# Editing a nanobody against replication factor A protein 3

The target was replication factor A protein 3 from Diversisporales, possibly a single domain of it: MSDVINKATPRINSTLLSKYRNEVVRLIGRVKESSKNSAVLEASDKGQIRILLSPETILQANKIVEIIGRVRDDHSLQELNTTNFGEEFDLDLYENAVQVAQKYSKLFF

The starting nanobody, numbered sequentially like the target: EVQLVESGGGLVQAGGSLRLSCVASGIISNFGFAAWYRQPPGNERDWVATIFLDVTRYADSVKGRFTVSRDNAKNTLYLQMNSLEPEDTATYYCWDDDSDIWGQGTLVTVSS

Folding the sequences together gives this model.
């Protein structure tokens, strides 16, 4: 069961939030601003996403992070897990990976 | 248990070369989307190189000296490091999209 959940945890960009409402997804982005309980990330497609942070999560501006989270009805992302990638990650290649994954999903259902 | 295992680190003099390897255990990964990072002593983790399918990208500090590649038959990710400099001293980590984890690292020390 956990392996199926991991494989069903898609990587997204900002335009895919409406497709995955109430599902758990993975998003890598750059922190634009952060406060105690929320942050704004710039996703690989340049869209901004509001993140609802757990109280113990501290993000720093300009860092690249991966958020595993649940998409809310208002298209914010409720953080379940955060991983820090430092100041650089190839978000352009990540966007390509998101697009390729969406294309294969449509082809194979 | 899923792990990424880096190897190939060691002590080398400036100007030398090393080849690092990264393999997955507990999961099959083809390293279709993967990256190398490094953490210099006392510093944060820095991006080194990324590979996605046939596209490779490099940090400016290593461009022309380092090459990331994979061997699909062996499911192994490589980092060829040439013309090493003392500032390349770091623990090198691989990351892999399929596993979404980091390896435990391999130490590279470049002496002057």
């Amino acid at each position: 069961m956990s392996d199926v959940i991991n494989k069903a945890t898609p990587r997204i960009n900002s335009t895919l939030l409406s497709k995955y409402r109430n599902e758990v997804v993975r998003l890598i982005g750059r922190v634009k601003e952060s406060s105690k309980n929320s942050a704004v990330l710039e996703a690989s497609d340049k869209g901004q996403i509001r993140i609802l942070l757990s109280p113990e999560t501290i993000l720093q501006a300009n860092k690249i992070v991966e958020i595993i989270g649940r998409v809310r009805d208002d298209h914010s992302l409720q953080e379940l897990n955060t991983t820090n990638f430092g100041e650089e990650f190839d978000l352009d290649l990540y966007e390509n990976a998101v697009q390729v994954a969406q294309k294969y999903s449509k082809l194979f259902f | 248990e899923v792990q990424l295992v880096e190897s190939g680190g060691g002590l080398v003099q400036a100007g030398g070369s090393l080849r690092l390897s990264c393999v997955a255990s507990g999961i099959i990964s083809n390293f279709g989307f993967a990256a190398w990072y490094r953490q210099p002593p006392g510093n944060e983790r820095d991006w080194v190189a990324t590979i996605f399918l046939d596209v490779t990208r490099y940090a400016d500090s290593v461009k022309g000296r380092f090459t990331v590649s994979r061997d699909n038959a062996k499911n192994t990710l490589y980092l060829q490091m040439n013309s090493l400099e003392p500032e390349d001293t770091a623990t090198y980590y691989c990351w892999d999209d399929d596993s979404d984890i980091w390896g435990q690292g391999t130490l590279v020390t470049v002496s002057s």

All structures and effects on binding described here were computed, not measured.

## Step 1: D97F, D98T and D100G

In the binder's CDR3, Asp97 formed a salt bridge with target Arg11, and Asp98 had no steady partner. Asp100 paired with target Arg11 and Arg26 but lay near the like-charged Glu66.

The variant was predicted to bind better and became the parent sequence. In a shifted pose, Phe97 packed against target Arg11, Tyr94, Ala97 and Phe109, and its backbone hydrogen-bonded to Arg11. Thr98 bonded to the target's Phe109 backbone, while Gly100 made little contact. Burying a ring and relieving the repulsion from Glu66 probably outweighed the lost salt bridges.

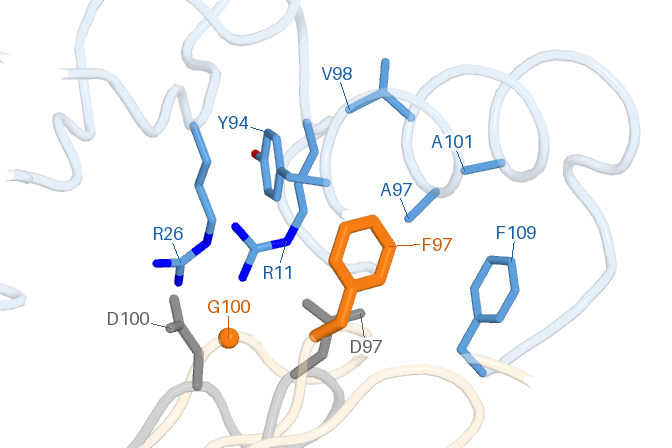
D97F and D100G near target Arg11, Arg26, Tyr94 and Phe109, with old side chains gray, new ones orange and target residues blue. Throughout, dashed lines are the polar contacts of just the one model drawn; the text goes by what most predictions agree on, which may be fewer bonds.

## Step 2: F33Y, F52Y and T98D

Phe33 in CDR1 rested on target Phe89, Leu93, Tyr94 and Ala97, and Phe52 in CDR2 on Leu93, Asn96 and Ala97. Thr98 held the target's Phe109 backbone.

Predicted binding was about the same, and the parent sequence stayed. Tyr52 added a hydrogen bond to target Asn96, but Tyr33 lost Phe89 and Leu93, and Asp98 found no steady partner. Gains and losses may have cancelled.

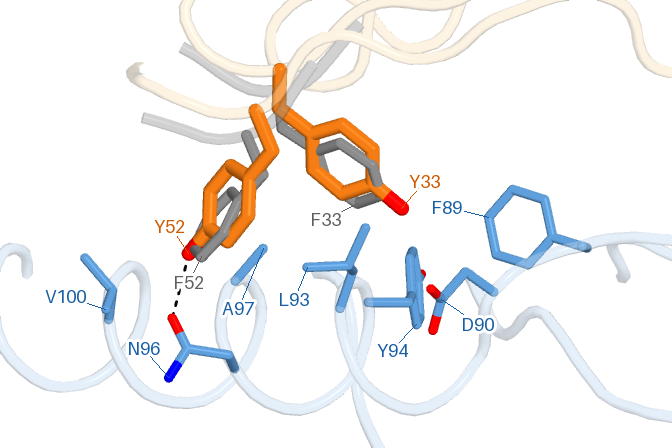
F33Y and F52Y with target Phe89, Leu93, Tyr94, Asn96 and Ala97.

## Step 3: S29T and F33W

Ser29 in CDR1 hydrogen-bonded to the target's Phe109 backbone, and Phe33 occupied the hydrophobic patch around Leu93.

This variant was expected to be a far weaker binder, and no reliable complex emerged. Tryptophan may have been too bulky for the patch, though the added methyl of Thr29 could also have interfered.

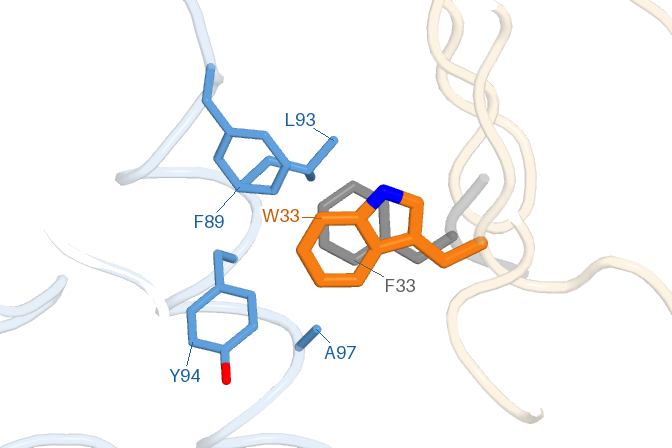
F33W with target Phe89, Leu93, Tyr94 and Ala97.

## Step 4: N30R and G100N

Asn30 in CDR1 packed against target Phe109 and bonded to its backbone. Gly100 only grazed target Arg11, Arg26 and Glu66.

The pair was predicted to bind much worse. With no trustworthy pose, there were no contacts to explain why.

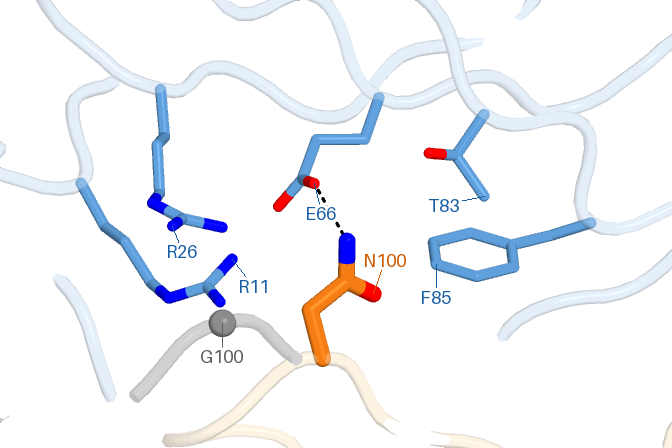
G100N with target Arg11, Arg26 and Glu66.

## Step 5: R57Y and F97D

Arg57 in CDR2 formed a salt bridge with target Asp90, while Phe97 lay against Arg11, Tyr94, Ala97 and Phe109.

A far weaker binder was expected, and it docked differently. Tyr57 lay on target Glu88 and Phe89 and bonded to the Asp90 backbone. Asp97 paired with target Arg11 and Arg26 but approached Glu66. The new contacts apparently could not replace the ring's packing and the bridge to Asp90.

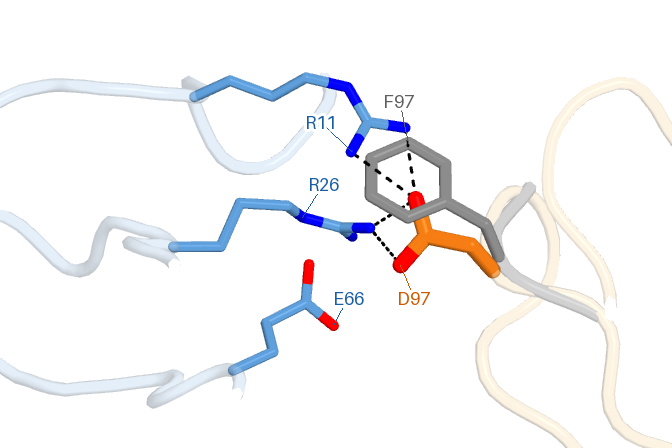
F97D with target Arg11, Arg26 and Glu66, the earlier binder superposed on the variant.

## Step 6: N30Y and R57S

These edits replaced the binder's Asn30, which touched target Phe109, and Arg57, the partner of target Asp90.

The result was predicted to bind worse. Tyr30 made no steady contact, and Ser57 still reached Asp90, but with a neutral hydrogen bond. Framework Trp47 gained packing on target Phe89 and Asp90, seemingly too little to offset the losses.

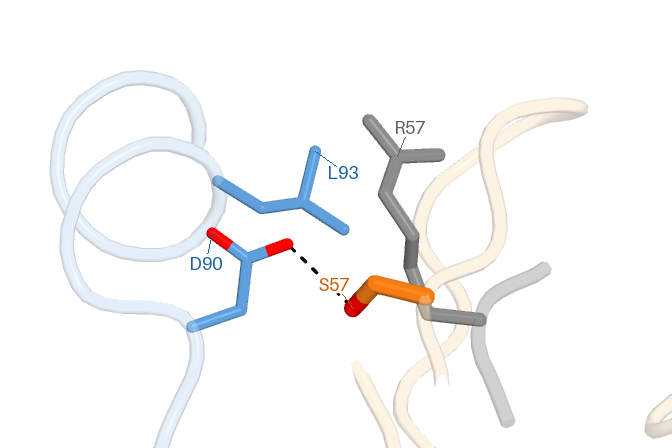
R57S with target Asp90 and Leu93.

## Step 7: F52L, F97D and T98D

Phe52 and Phe97 both leaned on the target helix around Ala97, and Thr98 bonded to the target's Phe109 backbone.

Predicted binding fell sharply, with no dependable placement of the nanobody. Taking both rings off the helix plausibly removed too much hydrophobic contact.

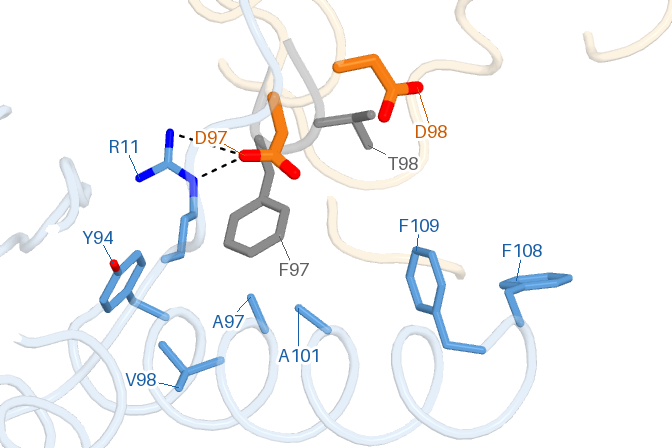
F97D and T98D with target Arg11, Tyr94, Ala97 and Phe109.

## Step 8: I27K, G32N and G100S

In CDR1, Ile27 had no steady partner and Gly32 brushed target Phe109. Gly100 barely reached target Arg11, Arg26 and Glu66.

The variant was expected to be a much weaker binder, and its pose was unresolved. Such marginal contacts did not explain the drop, though the edits may have disturbed the loops' shapes.

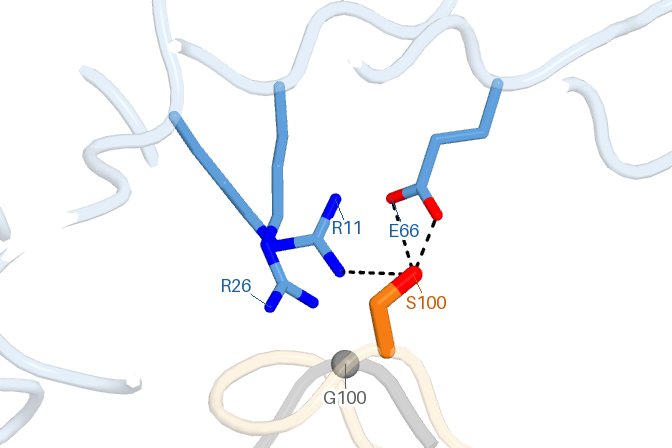
G100S with target Arg11, Arg26 and Glu66.

## Step 9: N30G and T98D

The binder's Asn30 and Thr98 both hydrogen-bonded to the backbone of target Phe109.

With both replaced, the nanobody was predicted to bind worse. Gly30 made no steady contact and Asp98 only skimmed target Asn6, so a looser hold on the target's C-terminus was the likely cost.

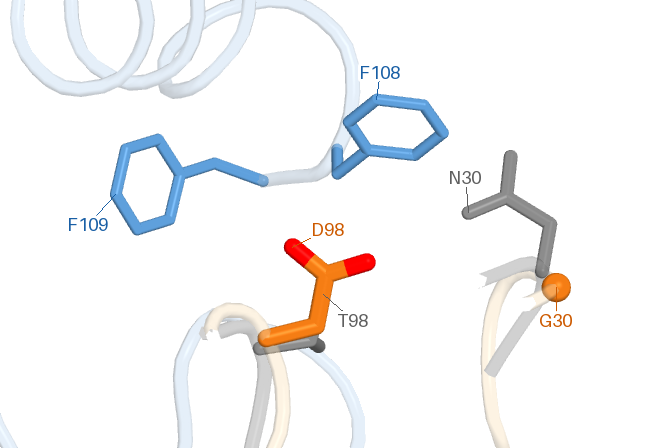
N30G and T98D with target Phe108 and Phe109.

## Step 10: V55M and R57H

In CDR2, Val55 packed against target Leu93, and Arg57 paired with Asp90.

This combination was expected to be a weaker binder. Met55 lost steady contact, and His57, shorter than arginine and mostly neutral, merely brushed Leu93. CDR1 gained contacts with target Leu107 to Phe109, which apparently did not compensate.

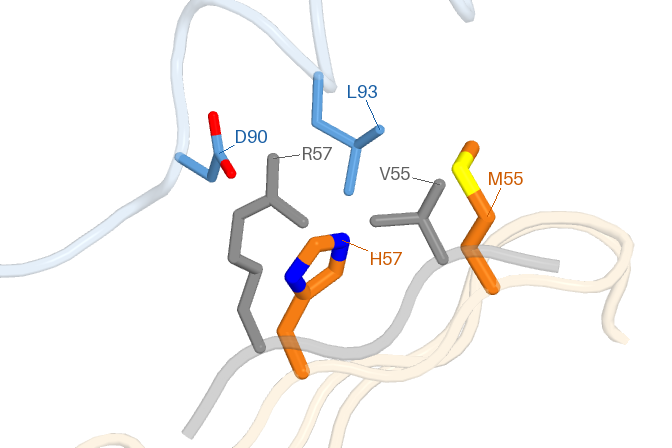
V55M and R57H with target Asp90 and Leu93.

## Step 11: G32D and F52Y

The binder's Gly32 hardly touched target Phe109, while Phe52 covered Leu93, Asn96 and Ala97.

The variant was predicted to bind better and became the parent sequence. Tyr52 kept the packing and again hydrogen-bonded to target Asn96, this time with Phe33 retained. Asp32 had no steady partner, and the Gly100 backbone gained a bond to target Arg26. The hydroxyl offered the simplest explanation, but an indirect effect of Asp32 remained possible.

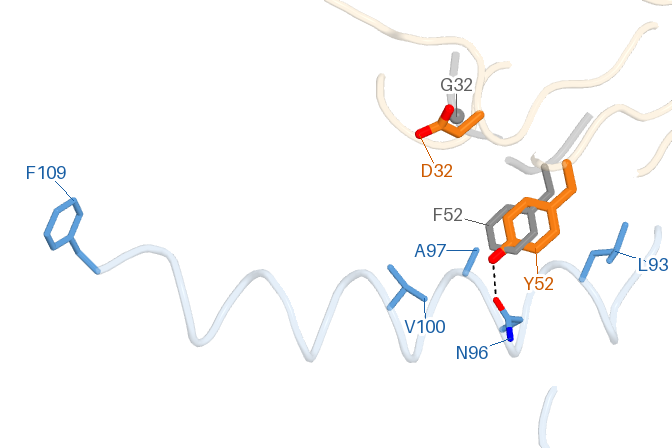
G32D and F52Y with target Leu93, Asn96, Ala97 and Phe109.

## Step 12: Y52W, F97D and T98D

Tyr52 packed on the target helix and bonded to Asn96. Phe97 contacted target Arg11, Tyr94 and Ala97, while Thr98 no longer had a steady partner.

Much weaker binding was predicted, without a credible complex. Losing the ring at 97 was a likely cause, though Trp52 also gave up the hydroxyl.

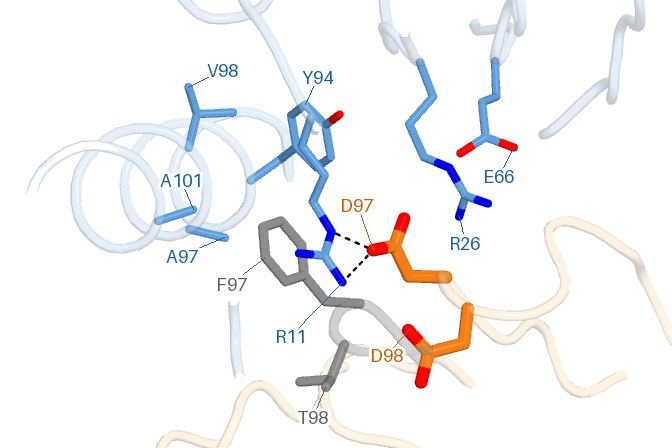
F97D and T98D with target Arg11, Arg26, Tyr94 and Ala97.

## Step 13: F97W and T98D

The binder's Phe97 lay against target Arg11, Tyr94 and Ala97, and Thr98 was free of steady contacts.

This pair was expected to give a stronger binder and was carried into the parent sequence. Trp97 kept the earlier contacts and reached target Val98, while Asp98 stayed unengaged. The binder's Phe33 regained target Phe89, and Thr50 bonded to target Asp90. The larger ring probably covered the hydrophobic surface more fully, although it was not tested alone.

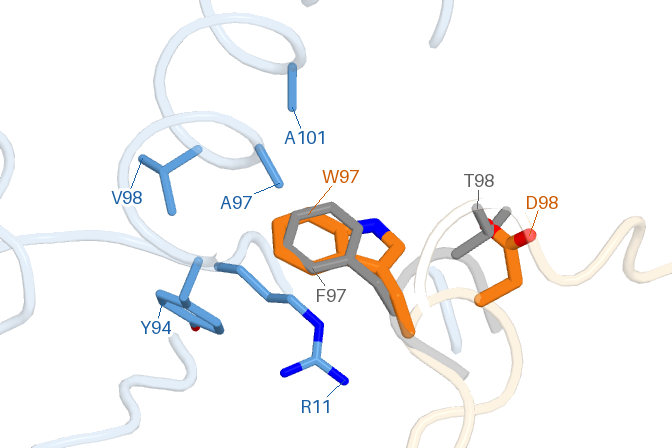
F97W and T98D with target Arg11, Tyr94, Ala97 and Val98.

## Step 14: F33Y and W97D

The binder's Phe33 and Trp97 shared target Tyr94 and Ala97, with Phe33 extending to Phe89 and Leu93, and Trp97 to Arg11 and Val98.

The variant was predicted to bind far worse and could not be placed reliably. Since Tyr33 had been tolerated in step 2, suspicion fell mainly on Asp97.

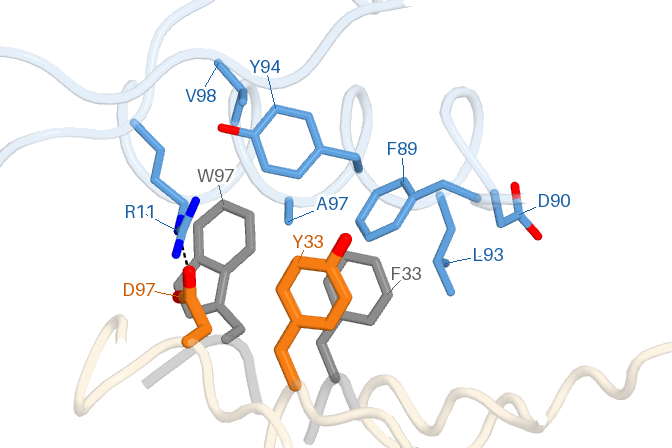
F33Y and W97D with target Arg11, Phe89, Tyr94, Ala97 and Val98.

## Step 15: Y52R, R57K and D96L

Tyr52 packed on the target helix, bonding to Asn96 and the Ala97 backbone. Arg57 bridged target Asp90 and Asp92 and lay on Leu93, while Asp96 in CDR3 grazed target Arg11.

A much weaker binder was expected, and the docking was uncertain. Arg52 lacked the ring, and lysine may not have spanned both aspartates, but Leu96 could also have contributed.

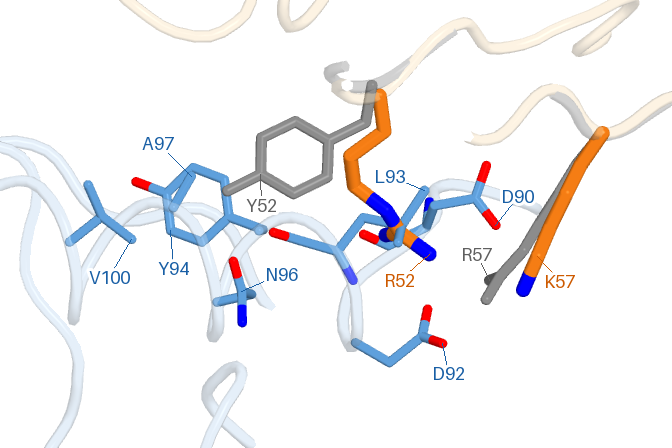
Y52R and R57K with target Asp90, Asp92, Leu93 and Asn96, the variant superposed on the earlier design.

## Step 16: F33L and T50S

Phe33 sat on target Phe89, Leu93, Tyr94 and Ala97, and Thr50 in CDR2 packed against and bonded to target Asp90.

Despite the conservative chemistry, the variant was predicted to bind far worse, with no convincing pose. Both smaller side chains may have left gaps in the interface.

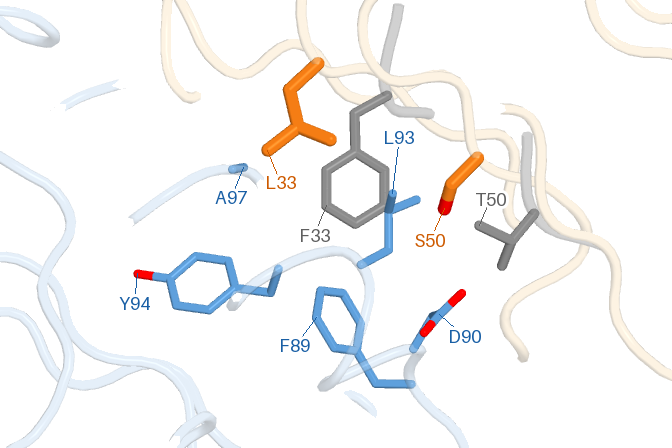
F33L and T50S with target Phe89, Asp90, Leu93 and Tyr94.

## What this target wants from a binder

The best design came from step 13: EVQLVESGGGLVQAGGSLRLSCVASGIISNFDFAAWYRQPPGNERDWVATIYLDVTRYADSVKGRFTVSRDNAKNTLYLQMNSLEPEDTATYYCWDWDSGIWGQGTLVTVSS

It carried G32D, F52Y, D97W and D100G, with position 98 back to aspartate. Its modelled interface was confident, and it was predicted to bind far better than the starting nanobody.

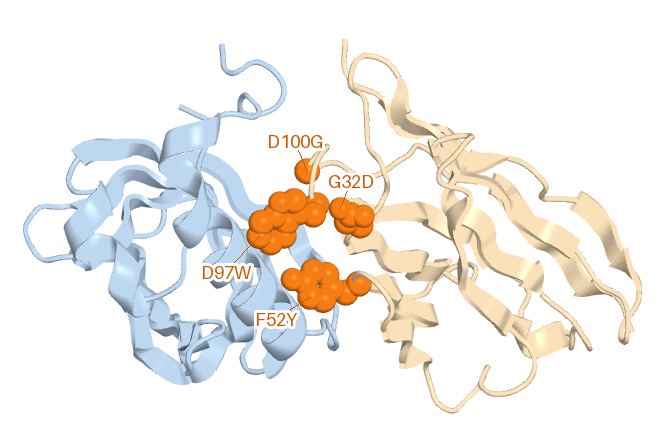
The final complex, with the target pale blue, the binder pale orange and side chains that differ from the start as orange spheres.

The predictions favored aromatic side chains along the target helix from Leu93 to Val98. In the binder, that meant phenylalanine at 33, tyrosine at 52 to add a bond to target Asn96, and tryptophan at 97 between the helix and target Arg11. Arg57 and Thr50 suited target Asp90, and glycine at 100 allowed a backbone bond to target Arg26 without placing an acid near Glu66.

The unedited Tyr37, Trp47, Trp95 and Trp102 covered the target around Phe85, Glu88 and Phe89, while Glu44 paired with target Lys63.

The predictions disfavored returning aspartate to binder position 97, even though it could form salt bridges. Variants that replaced Arg57, Asn30 or Gly100, removed the ring at 52, or put leucine or tryptophan at 33 also fared worse. Each of these edits came with others, so its individual cost remained an inference.